Q: The target is a bacterial HTH cro/C1-type domain-containing protein: MIMFKNGMRPVHPGEILREDYLVPLELSANALARRLHVPAPRINDIVRERRGISADTAMRLARYFGGDARSWLDLQAAYDLRVAEIENLRRIEREITPAAA

The starting nanobody, numbered sequentially rather than by an antibody scheme, is: EVQLLESGGGEVQPGGSLRLSCAASGFPISMSVMSWYRQAPGKQREWVSVILPLGLTKYAESVKGRFTISRDNAKNTLYLQMSSLRAEDTAVYYCAKSDYLTWKKALANIAYWGQGTLVTVKP

A: All structures and binding changes here are computed predictions, not measurements.

Q: The first candidate is T102S, in the binder's CDR3. The starting design, our baseline, has no reliable pose, so T102's contacts are unknown. True or false: T102S would outperform it.

A: False, it is predicted to underperform. Its pose is also uncertain, so contacts cannot explain why.

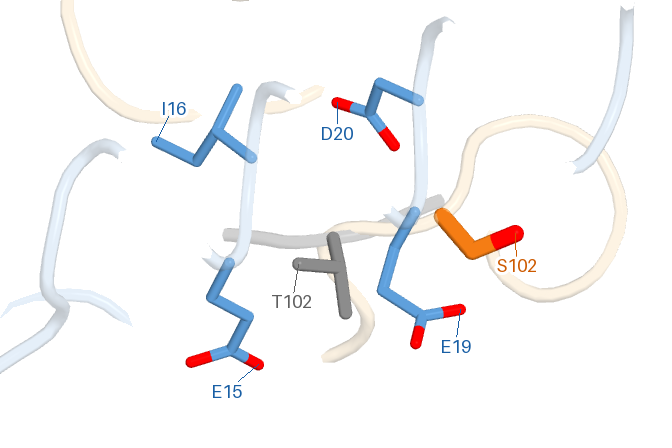
T102S, with the old side chain gray, the new one orange, and target E15, I16, E19 and D20 blue. Throughout, dashed lines are the polar contacts of just the one model drawn; only those that persist from model to model count as bonds in the text.

Q: Would D99T, also in CDR3, make it bind any differently?

A: No, essentially no differently in the predictions. The pose remains unresolved, and D99 stays.

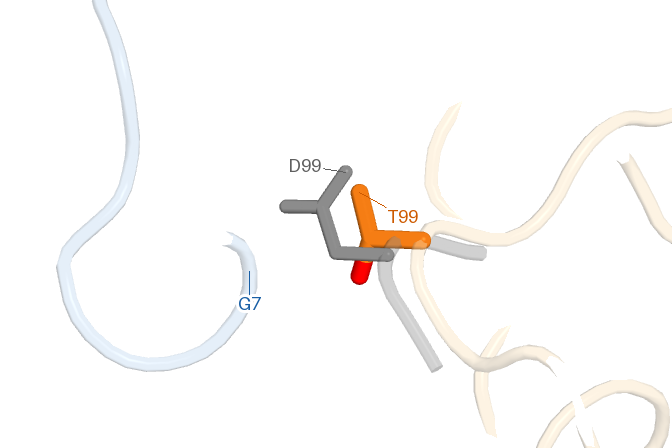
D99T, with target G7.

Q: Should I prioritize T102I?

A: There is no particular reason to, as predicted binding is about unchanged. No dependable pose emerges, and the baseline keeps threonine.

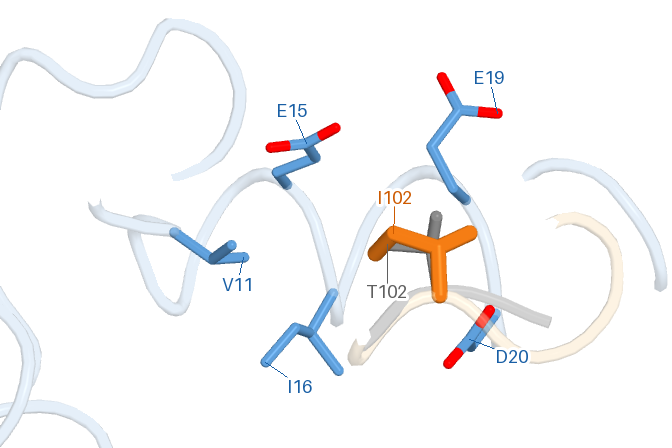
T102I, with target V11, E15, I16, E19 and D20.

Q: Would you expect L101H, in CDR3, to destabilise the complex?

A: Yes, it is likely destabilised, so L101 stays. Without a trustworthy pose, the cause is unclear.

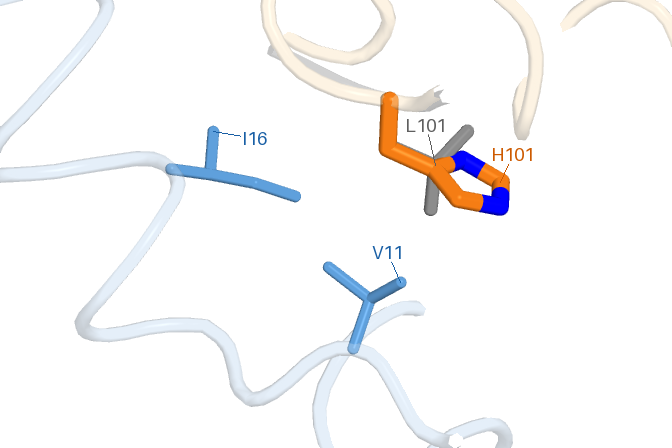
L101H, with target V11 and I16.

Q: True or false: the CDR3 replacement K105P would outperform the baseline.

A: False, it is predicted to underperform and is dropped. Proline may constrain the loop unfavorably, but there are no reliable contacts to consult.

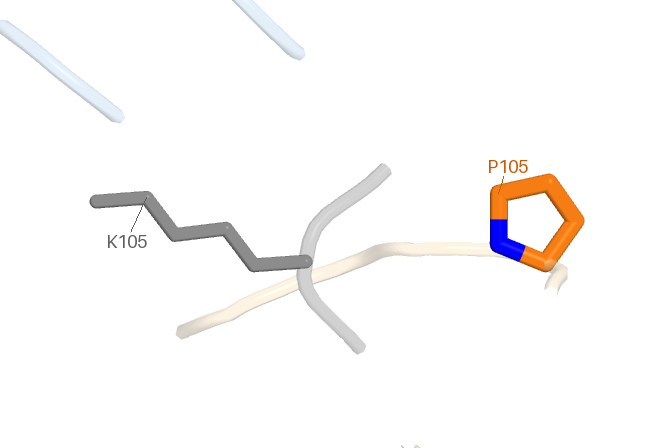
K105P, with the old binder laid onto the new pose and no target residue close enough to draw.

Q: The contacts of W103 in CDR3 are likewise unknown. Would W103L bind any differently?

A: Yes, it is predicted to bind more strongly and becomes the baseline. A credible pose appears, with a backbone hydrogen bond between L103 and target D20. Perhaps the smaller side chain lets the loop settle against the target.

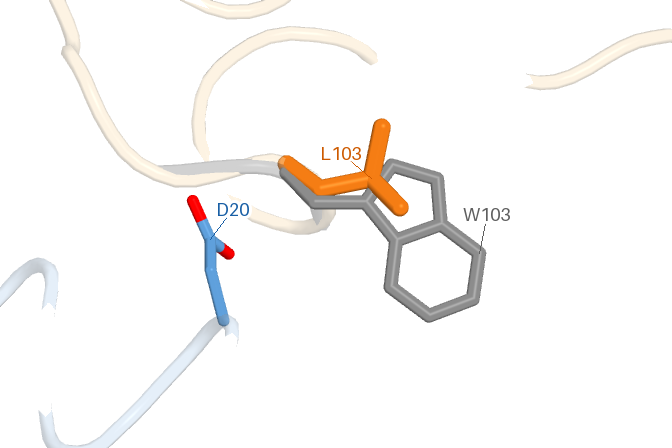
W103L, with target D20.

Q: In this baseline, binder T102 rests against target E15, I16 and E19. Should I prioritize T102D?

A: No, predicted binding falls sharply, so T102 stays. The pose becomes uncertain, plausibly because aspartate brings a negative charge up to the glutamates of that target helix.

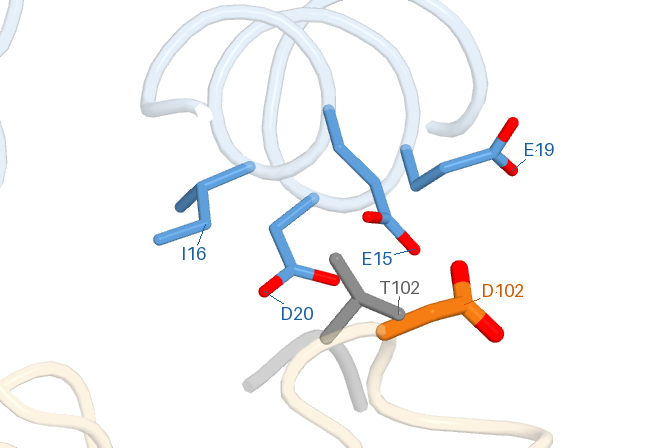
T102D laid onto the earlier design's pose, with target E15, I16, E19 and D20.

Q: P53 in CDR2 just grazes target L75. Would you expect P53K to destabilise the complex?

A: Yes, a large destabilisation is predicted, and proline is kept. The candidate cannot be placed reliably. Lysine may suit this hydrophobic spot poorly, or the loop may need proline's rigidity.

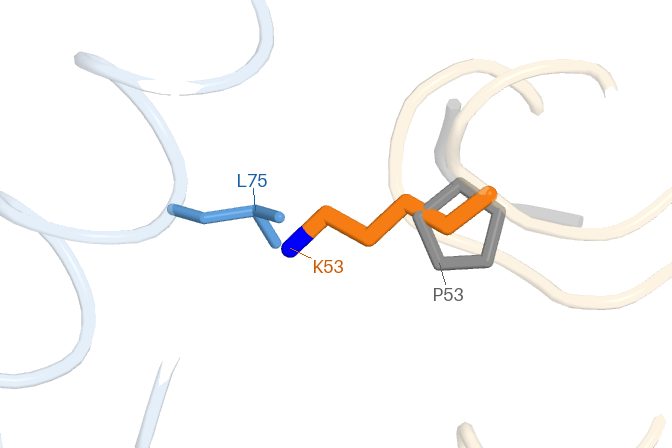
P53K, with target L75.

Q: Its CDR2 neighbor L54 nestles among target Y21, S71, W72 and L75. True or false: L54F would outperform the baseline.

A: False, it is expected to underperform, so leucine remains. The pose is no longer well defined, suggesting that the ring is too bulky or rigid for this site.

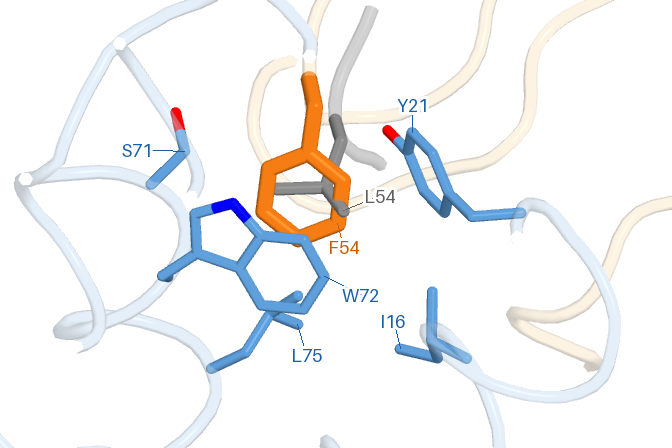
L54F, with target I16, Y21, S71, W72 and L75.

Q: K97 in CDR3 makes no consistent target contact. Would K97A bind any differently?

A: No, modelled binding is essentially the same. The pose shifts, with binder A97 meeting target F4 and binder F27 meeting target M3. These contacts bring no evident net benefit, and K97 stays.

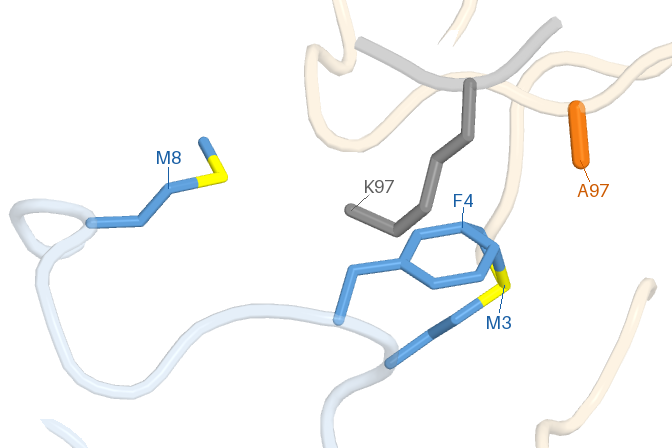
K97A, with target M3, F4 and M8.

Q: Y100 in CDR3 lies against target R9. Should I prioritize Y100R?

A: Yes, predicted binding rises, and Y100R joins W103L in the baseline. R100 has no persistent partner in this candidate, so contacts do not explain the gain. Its positive charge might complement the acidic target surface from a distance.

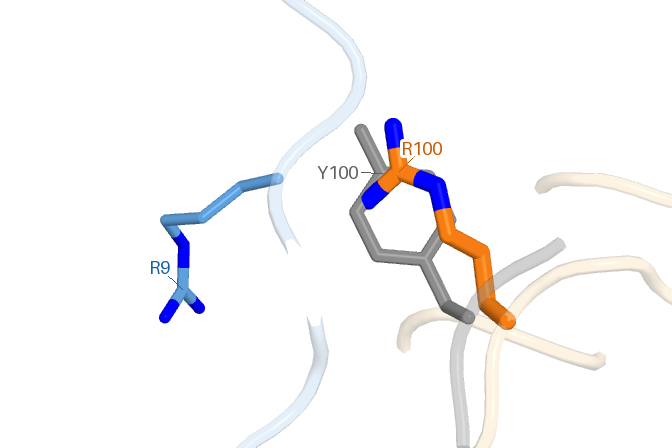
Y100R, with target R9.

Q: Binder T102 still touches target E15, I16 and E19. Would you expect T102E to destabilise the complex?

A: Yes, it is likely much less stable and is set aside. As with aspartate, the pose becomes unreliable, pointing to charge repulsion that a longer side chain does not escape.

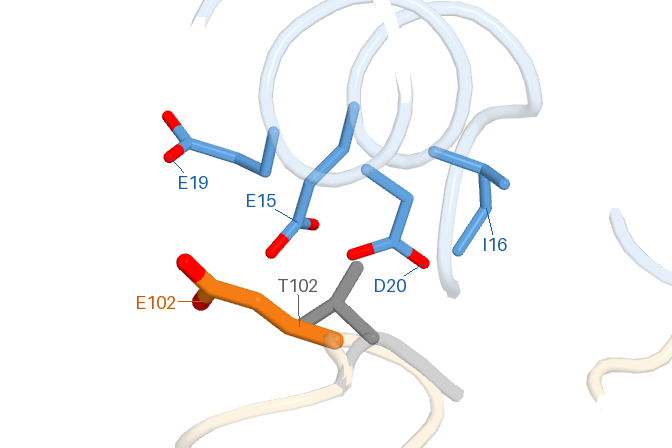
T102E, with target E15, I16, E19 and D20.

Q: Binder K105 forms a salt bridge with target E15 but sits near the target's positive R9. True or false: K105S would outperform the baseline.

A: False, it is predicted to underperform, and lysine stays. Serine makes no lasting target contact. Losing the salt bridge probably costs more than easing the repulsion gains.

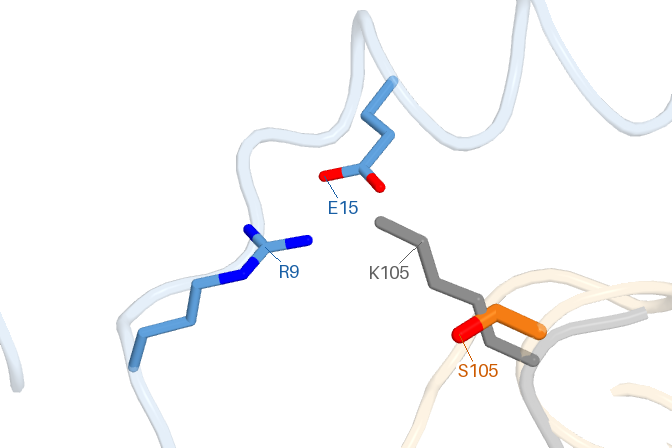
K105S, with target R9 and E15.

Q: L52 in CDR2 sits against target D20. Would L52N bind any differently?

A: Yes, far more strongly in the predictions, so it enters the baseline. N52 hydrogen-bonds to target D20, and binder L56 and L103 now also press against that aspartate, while binder L54 loses contact with target Y21. An amide that donates a hydrogen bond probably suits the carboxylate much better than leucine's hydrocarbon does.

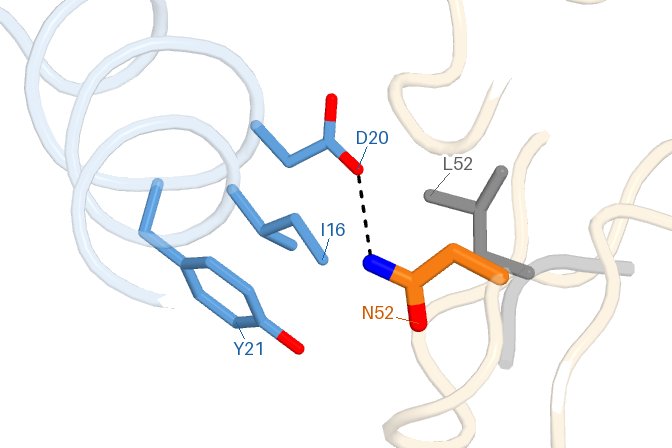
L52N, with target I16, D20 and Y21.

Q: M31 in CDR1 leans on target D74 and L75. Should I prioritize M31W?

A: No, predicted binding falls, so methionine stays. Tryptophan only brushes target D74 and loses target L75. Its rigid ring presumably follows this helix surface less well than flexible methionine.

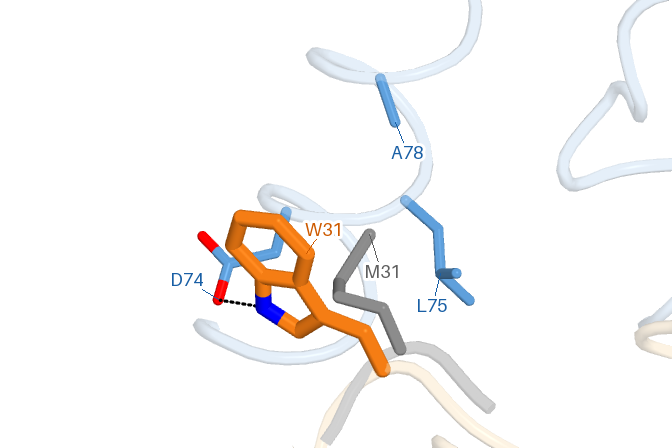
M31W, with target D74, L75 and A78.

Q: Binder L101 contacts target V11 and I16. Would you expect L101M to destabilise the complex?

A: No, stability likely stays the same. Methionine keeps those contacts, and binder L54 regains target Y21. Either hydrophobic side chain seems to serve, and the baseline retains leucine.

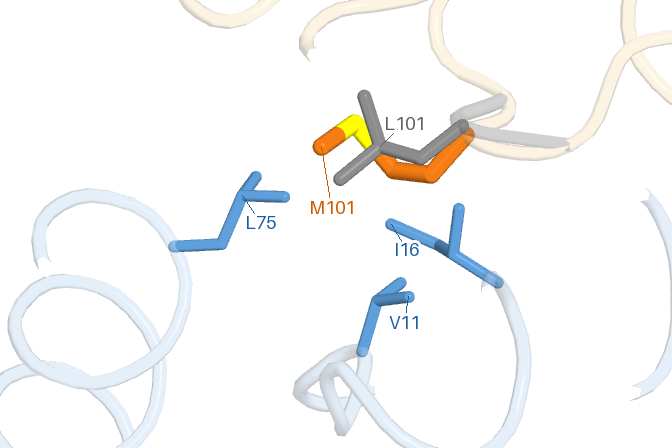
L101M, with target V11, I16 and L75.

Q: Binder L103 touches target D20 and makes a backbone hydrogen bond to it. True or false: L103I would outperform the baseline.

A: False, the two are predicted to tie, so L103 stays. Isoleucine preserves the packing and the bond, probably because it is similar in size and the bond involves the backbone.

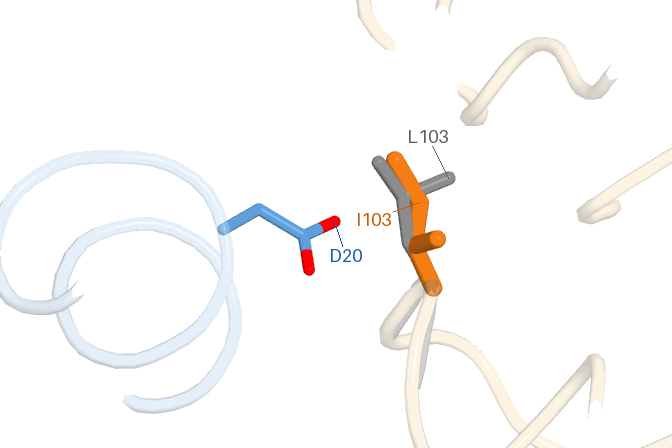
L103I, with target D20.

Q: Which design comes out best overall?

A: The one combining L52N, Y100R and W103L. It has a confidently modelled interface and is predicted to bind far better than the start. Its sequence is: EVQLLESGGGEVQPGGSLRLSCAASGFPISMSVMSWYRQAPGKQREWVSVINPLGLTKYAESVKGRFTISRDNAKNTLYLQMSSLRAEDTAVYYCAKSDRLTLKKALANIAYWGQGTLVTVKP

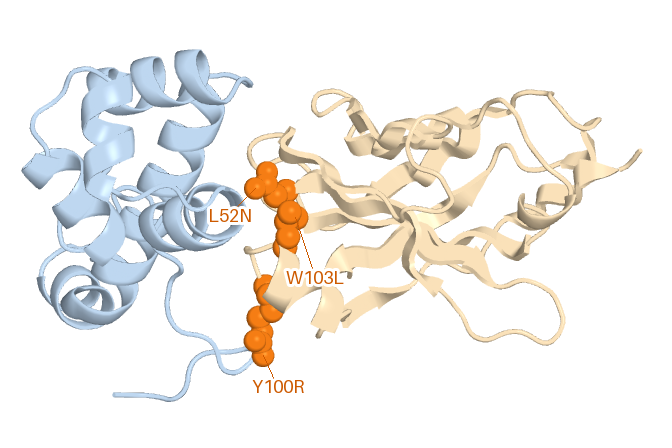
The final complex, with the target pale blue, the binder pale orange and the side chains that differ from the start as orange spheres.

Q: What does this target want from a binder?

A: The predictions favor polar partners for its acidic residues and well-fitted hydrophobic ones for the surfaces alongside. Target D20 is central, with a hydrogen bond from binder N52, a backbone bond with binder position 103, and packing from binder L56, which also meets target Y21. Leucine or isoleucine suits position 103 better than tryptophan. Binder K105 supplies a positive partner for target E15, and uncharged binder T102 lies along target E15, I16 and E19. Arginine is preferred to tyrosine at binder position 100 and touches target M8 in the final model, though the reason for its advantage is uncertain.

On the hydrophobic side, the predictions favor leucine or methionine at binder position 101 against target V11 and I16, binder L54 against target S71, W72 and L75, and binder P53 and flexible M31 beside target L75. They weigh most heavily against an acidic residue at binder position 102 or lysine at 53. They also disfavor the bulky rings of M31W and L54F, and giving up the K105 salt bridge.